A phenylalanine on a helix, flanked by aspartates and lying beside a leucine from another helix, marked the site on this target, an Rgg/GadR/MutR family transcriptional regulator from Streptococcus. The binder was a helical miniprotein of 66 residues. All structures and binding effects described here were predicted by computation, not measured at the bench.

Target sequence: MEAREKFRAIRKQRKLSLKQLASIAGSATSISDFENGKTMLSNDVLLELLSYMIVEVNEFFEWDYFYKSDFFTQVNHLQKAIADGNQEELFSLTQVFETLASSQGQYIYHIISLTIAIVLAKLQGKEPDQEIIAELTDYFFSIDYWTNLDIGLSGNVVSFLTADTLALLATDILKELNSEPRNNLDRIKYDTLLNCLSVLLSRKEKSLSQTLLNHLKQVSLPHYFAYEKLALLELEASFDYLWQDRSEAKRQHQQVLSAITLLFSAEEAKQWHEEFEKIVS

Starting binder: SEPAKLYRLMKPGLSREERPLALRLIRIKVLGEPSEESDKDLDPNDPRFQKLARRFNEAEAILKAQ

In silico complex, binder last:
Amino acid sequence: MEAREKFRAIRKQRKLSLKQLASIAGSATSISDFENGKTMLSNDVLLELLSYMIVEVNEFFEWDYFYKSDFFTQVNHLQKAIADGNQEELFSLTQVFETLASSQGQYIYHIISLTIAIVLAKLQGKEPDQEIIAELTDYFFSIDYWTNLDIGLSGNVVSFLTADTLALLATDILKELNSEPRNNLDRIKYDTLLNCLSVLLSRKEKSLSQTLLNHLKQVSLPHYFAYEKLALLELEASFDYLWQDRSEAKRQHQQVLSAITLLFSAEEAKQWHEEFEKIVS
Amino acid sequence: SEPAKLYRLMKPGLSREERPLALRLIRIKVLGEPSEESDKDLDPNDPRFQKLARRFNEAEAILKAQ
């Protein structure tokens, strides 16, 4: 359904006239022309009218077009290849994104290909090229507005960043994190910060870990972020094992493993235990 | 001030070896939290840190003027 048709349908459902909406923003003529496909509304007029009708932007702009586009298709293939550890597909995707960088004249495709190189190095147990790390670091510190893509790319690189870079990166992401996170971008930000904390803990960075852990505990997570709640409890247990109360840390770790076993599997709980042992060793 | 903006202002003209030290200086100055990894071999008399401290002060002044 086109945005103009959806807007008209919602307006009529709410029993709103063009005149009523025009008293809020725009004009009756401009709103009518938008609904009839003659012209577009300015973004500020459209957003003000959606707000007045209590319609959220993300429910109004269901971007099925974007999720079906060739660009998002390649990003989805990348996400699956990373999750599967599929080195052949990752190598093929490097070439795809470098070709797109050249043909589309977009730097972001080059950054994606560099990130794939880091993922491949991790899967092969190799040290990544330090020139690649330097370029990715410069990109992440060039960001004024963190997109889902940017957060996801950074999450694949954090294990190779210095403690200094990690701490500064986490600070930037925290600054933009909603204290009551709800949407997918908030979730990805929180997940990346949990990954940063995991890396800091594994490097025995007590002070930096304490600071990040304290910030993450102050975030009011919704019930549907259950995975993040369990991950935070696990990382807290890791911190406490290292520097606070080893006995209580073991108890909390076992509670987390029991929850993971119940919700997912014994195999996943074993992986969480192995990761805990790796972090605290 | 924002660590990313500080880094962007400091980065021009820095060598590949100086860039990690700039990030270390920003962490020290902005966060104040010690690092077990980075701080263990810190030499306060290293002339590279003196150069970077001047670059940090210039960057900070630019941001405060905005």

At the start, the binder's first two helices covered the target's F141 and L168, with basic side chains reaching to the target's E131, D138, D144 and D164. The loop after helix 2 ran along the target from E205 to T211. Each mutant was made from the best design so far, called the template, and compared with it. Mutations always refer to the binder.

The K11R mutant, in helix 1, ranked about level with the template and was not kept. Lysine had packed against the target's D138 and formed a salt bridge with it, and arginine did the same. Either long, positive side chain seemed to suit this aspartate.

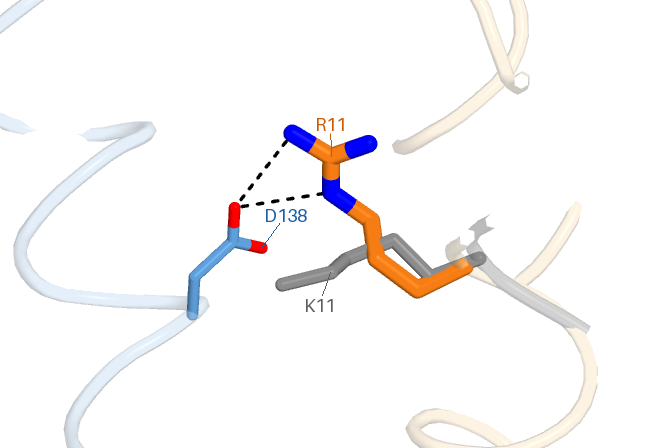
K11R beside the target's D138, with the old side chain in gray, the new one in orange and target residues in blue. These views use one predicted model apiece and draw its polar contacts as dashes; some don't hold up in repeat predictions, and the text doesn't count them.

R16I, in helix 2, gave a predicted loss. The arginine's salt bridge with the target's E131 became a simple packing contact, and the binder's R8 also stopped packing on the target's F141. Isoleucine could reach the glutamate but could not pair with its charge, which probably accounted for the loss.

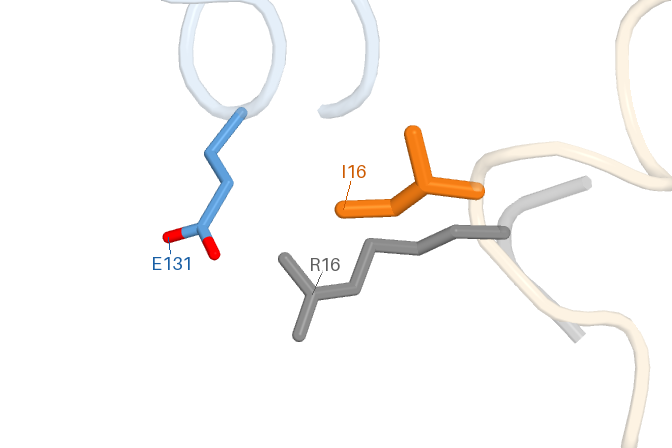
R16I and the target's E131.

With R8V, in helix 1, predicted affinity fell sharply. The arginine had packed on the target's F141 and S142, hydrogen bonded to their backbone and formed a salt bridge with D144. Valine is short and has no polar group to replace these bonds, and the mutant could not be placed reliably on the target.

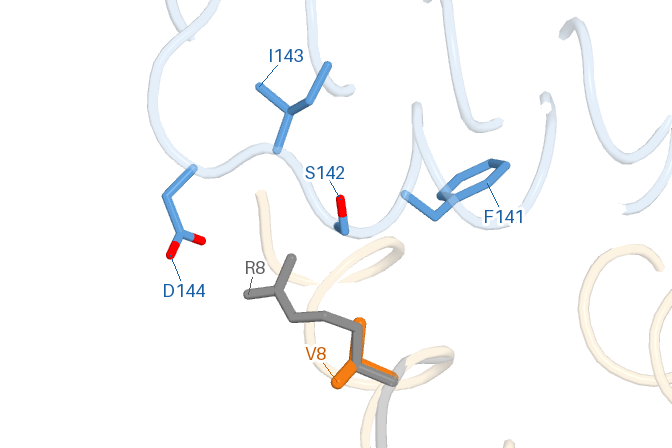
R8V laid onto the template's pose, with the target's F141, S142, I143 and D144.

The R8Y mutant scored far below the template and also lacked a dependable binding pose. Tyrosine offered bulk and a hydroxyl, so size alone was evidently not enough. The position appeared to need arginine's combination of reach, positive charge and hydrogen bond donors.

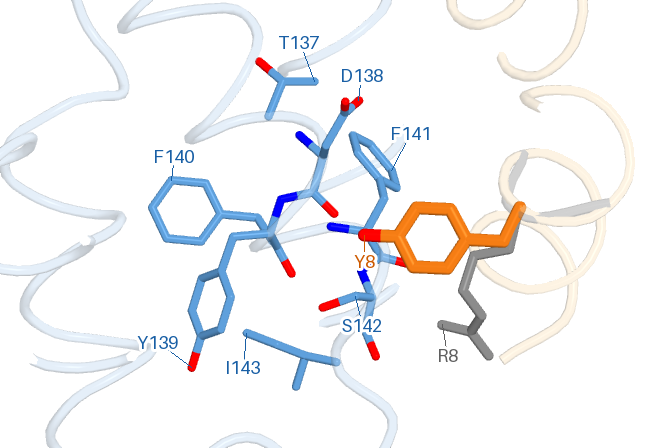
R8Y laid onto the template's pose, with target residues T137 through I143.

Combining K11R, P20Q and A53L increased predicted affinity, and this mutant became the template. R11 kept the salt bridge to the target's D138. In helix 2, P20 had only grazed the target's D164, whereas glutamine hydrogen bonded to T162. Position 53, in helix 3, had no lasting target contact as either residue. Elsewhere, the binder's R16 gained packing on Q130, while its E37 lost bonds to A163 and R203. Since K11R alone had been neutral, the new glutamine bond was a plausible explanation, but no mutant separated it from A53L.

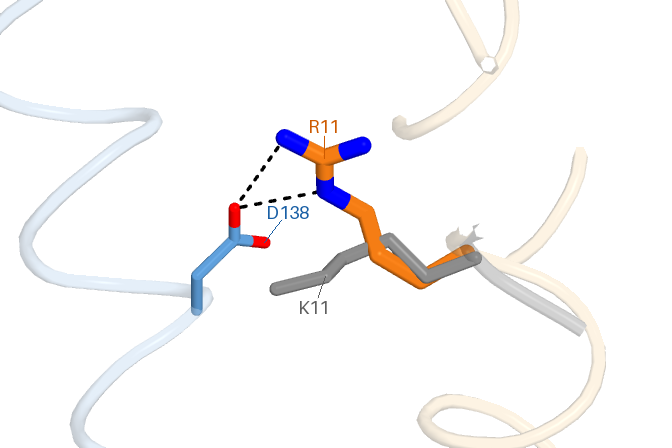
K11R, one of this mutant's three mutations, and the target's D138.

E37K, in the loop, ranked worse. The glutamate had made a backbone hydrogen bond to the target's E205, although it also brought a like charge close to that residue. Lysine removed the repulsion but lost the bond and made only glancing contact with E205 and R203. The lost bond, or a positive charge near the target's R203, may have outweighed the relief.

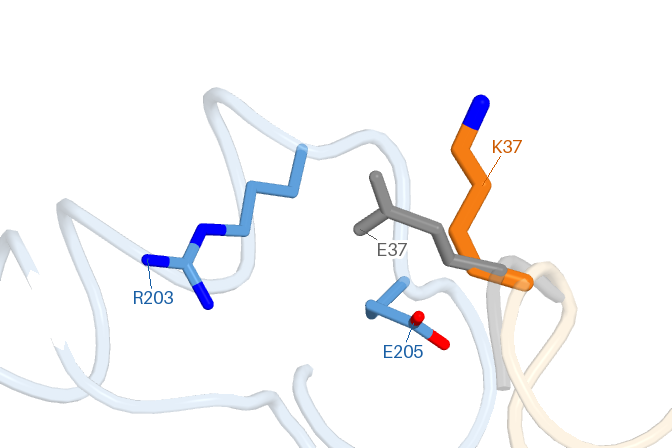
E37K near the target's R203 and E205.

Predicted affinity decreased with R16Y. In this template the arginine packed on the target's Q130, E131 and A134 and formed a salt bridge with E131. Tyrosine retained the packing on Q130 and A134 but lost E131 altogether. As with isoleucine, packing seemed a poor substitute for the charge pair.

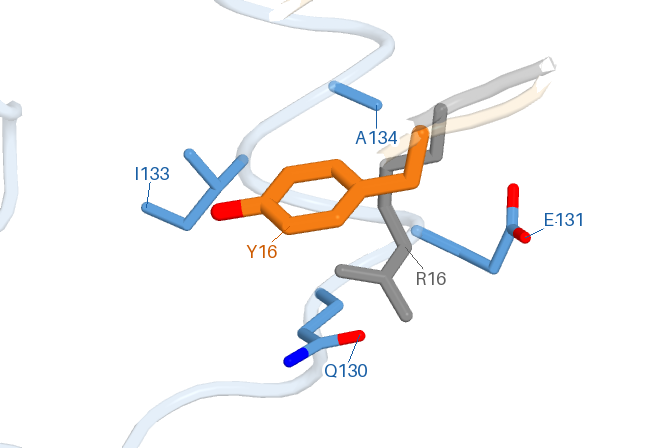
R16Y with the target's Q130, E131, I133 and A134.

R8M, Q20E and E33G together produced a large predicted loss, and no convincing pose emerged. Methionine could not reproduce R8's bonds to the target's backbone at F141 to I143 or its salt bridge with D144. Glutamate put a negative charge where Q20 had bonded to T162, and glycine removed the loop side chain that had contacted S207, L208 and T211. The earlier results at position 8 made R8M a likely contributor, though the effects could not be separated.

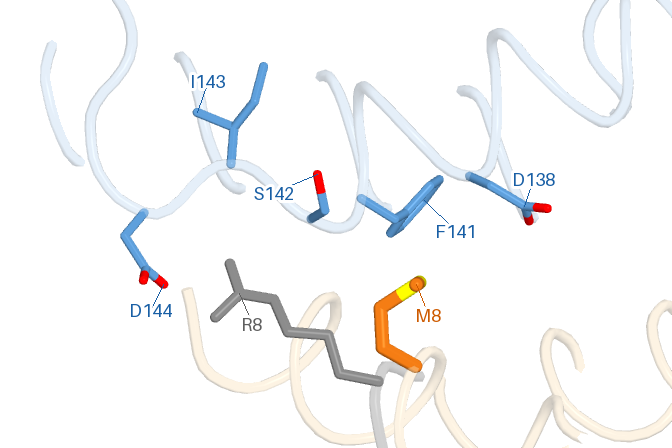
R8M, one of this mutant's three mutations, with the target's D138 and F141 through D144.

The E33V mutant scored above the template and replaced it. The glutamate had hydrogen bonded to the target's S207 and T211 and packed on L208 and T211. Valine gave up the hydrogen bonds and packed on S207 and L208. A compact nonpolar group probably suited the leucine's surroundings better than a carboxylate, which is costly to draw out of water.

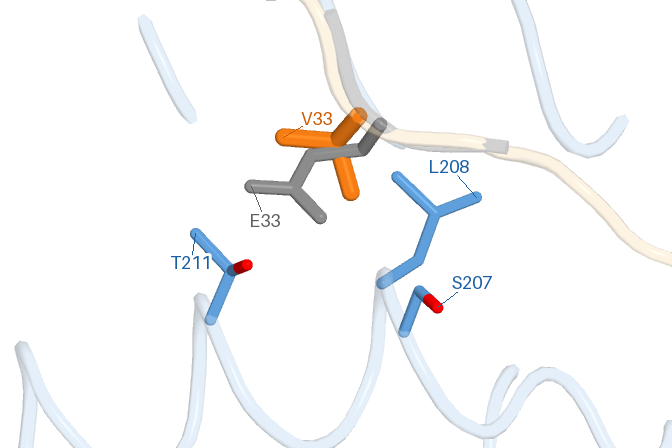
E33V against the target's S207, L208 and T211.

For R19E, E36K and E37I combined, predicted affinity fell. In helix 2, R19E turned a salt bridge with the target's D138 into a close approach of like charges. In the loop, both new residues kept their backbone bonds to the target's E205 and no longer repelled it. I37 also packed on E205, but K36 lost the glutamate's packing there and its contacts with K206. The charge reversal beside D138 was the most obvious suspect, although it was never tested alone.

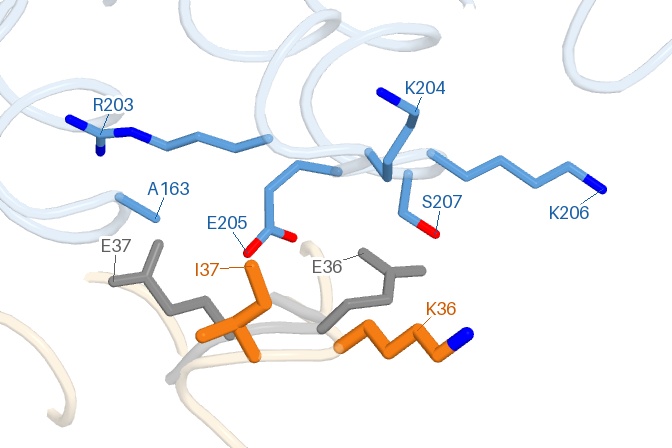
E36K and E37I with the target's A163 and R203 through S207.

L31A, in helix 2, led to a predicted loss. Leucine had rested on the target's A167, L168 and T171, while alanine held no consistent contact with the target. New contacts from the binder's R27, V33 and E36 apparently did not make up for uncovering this largely nonpolar patch.

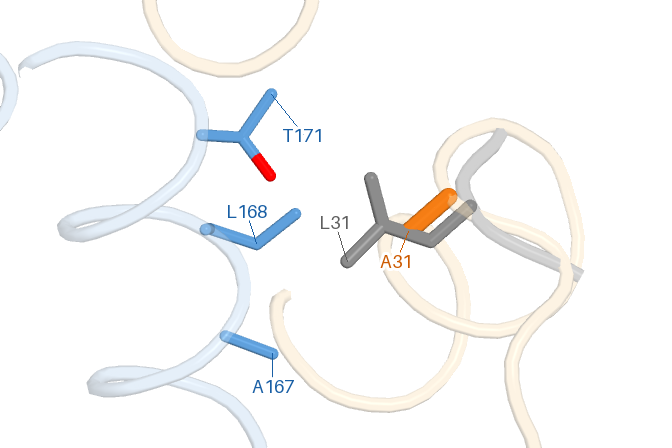
L31A and the target's A167, L168 and T171.

The R27Q mutant, also in helix 2, ranked far worse. Glutamine still packed on the target's D164 and added contact with L168, but could not keep the arginine's salt bridge to D164. The binder's loop contacts changed too: P34 left S207, S38 lost its hydrogen bond to D164, and S35 switched from E205 to D164. This suggested that R27 both paired with the aspartate and helped position the loop.

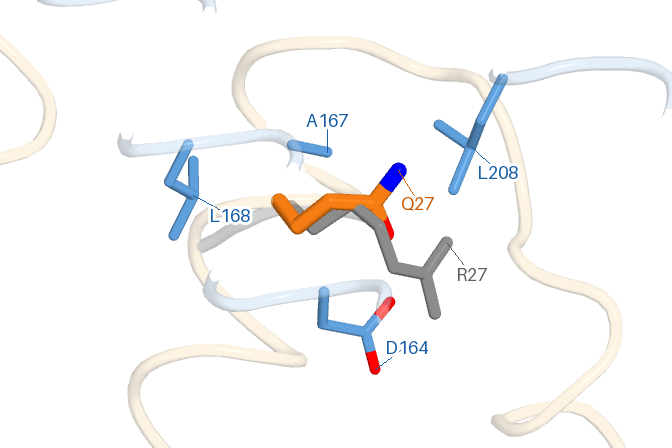
R27Q with the target's D164, A167, L168 and L208.

With P3I, early in helix 1, predicted affinity rose, and the mutation was carried into the template. Proline had touched only the target's L168, whereas isoleucine packed on F141, L168, T171 and D172. The binder's R27 and V33 also gained packing on L168 and T211, respectively. The larger branched side chain likely covered the site's hydrophobic center more completely.

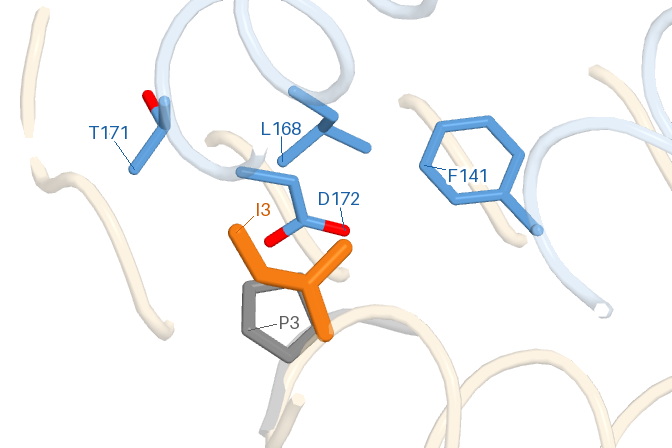
P3I among the target's F141, L168, T171 and D172.

The L23Q, R24Q and P34L mutant scored far below the template, with no trustworthy pose. In helix 2, L23Q put a polar amide where leucine had packed on the target's F141 and L168, and R24Q removed a charge that had paired with D164. P34L replaced a rigid loop residue that had rested on S207. Any of these could have contributed.

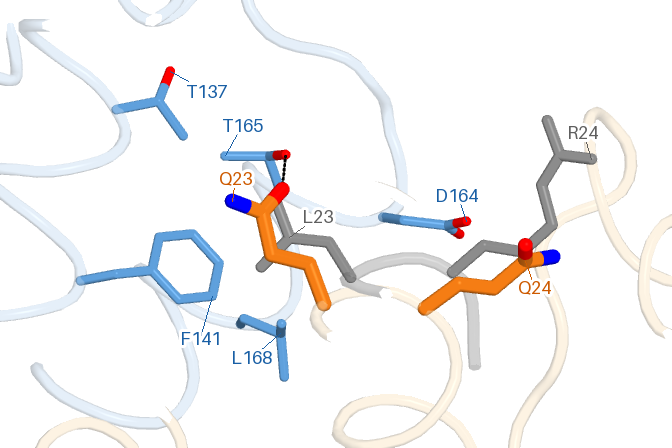
L23Q and R24Q with the target's T137, F141, D164, T165 and L168.

V33I left predicted affinity essentially unchanged, and valine was retained. Both residues packed on the target's S207, L208 and T211, so the extra carbon appeared to add nothing useful.

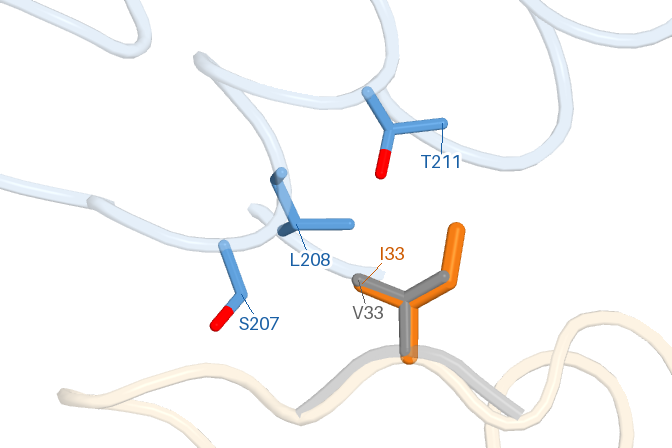
V33I against the target's S207, L208 and T211.

The best design overall was the template that emerged from P3I, carrying P3I, K11R, P20Q, E33V and A53L. It ranked far better than the starting binder, and its interface was predicted with confidence.

Final binder: SEIAKLYRLMRPGLSREERQLALRLIRIKVLGVPSEESDKDLDPNDPRFQKLLRRFNEAEAILKAQ

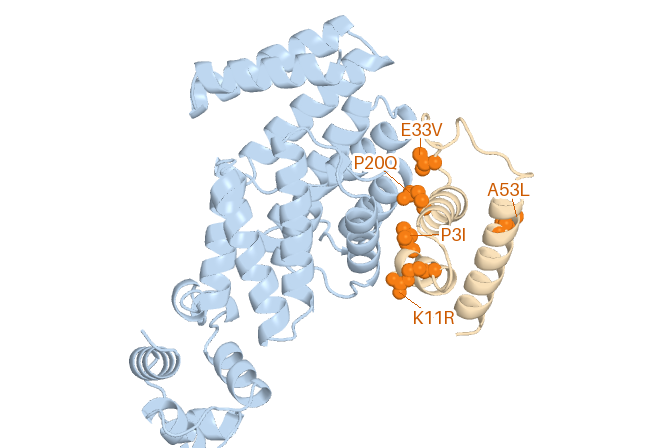
The final complex, with the target in pale blue, the binder in pale orange and side chains that differ from the start as orange spheres.

The predictions favored a binder that covered the target's hydrophobic center and met the surrounding acids with long, positive side chains. The binder's I3, L23 and L31 supplied nonpolar cover around F141 and L168, and a larger side chain at 3 and a full leucine at 31 each ranked better than the smaller alternative. Valine or isoleucine at 33 suited the patch around the target's L208, and glutamine at 20 offered hydrogen bonds to T162 and T165, though its benefit was not isolated.

Among the binder's charged positions, the strongest preferences were for R8, facing the target's D144 and nearby backbone, and R27, facing D164. R16 was favored opposite E131, and either lysine or arginine served at 11 opposite D138. The support for L23, and for R19 and R24 opposite D138 and D164, came only from their contacts and from combined mutants. The predictions argued against trading these salt bridges for neutral packing, shrinking the hydrophobic cover, or assuming that a lysine in the loop would help simply because the target's E205 lay nearby.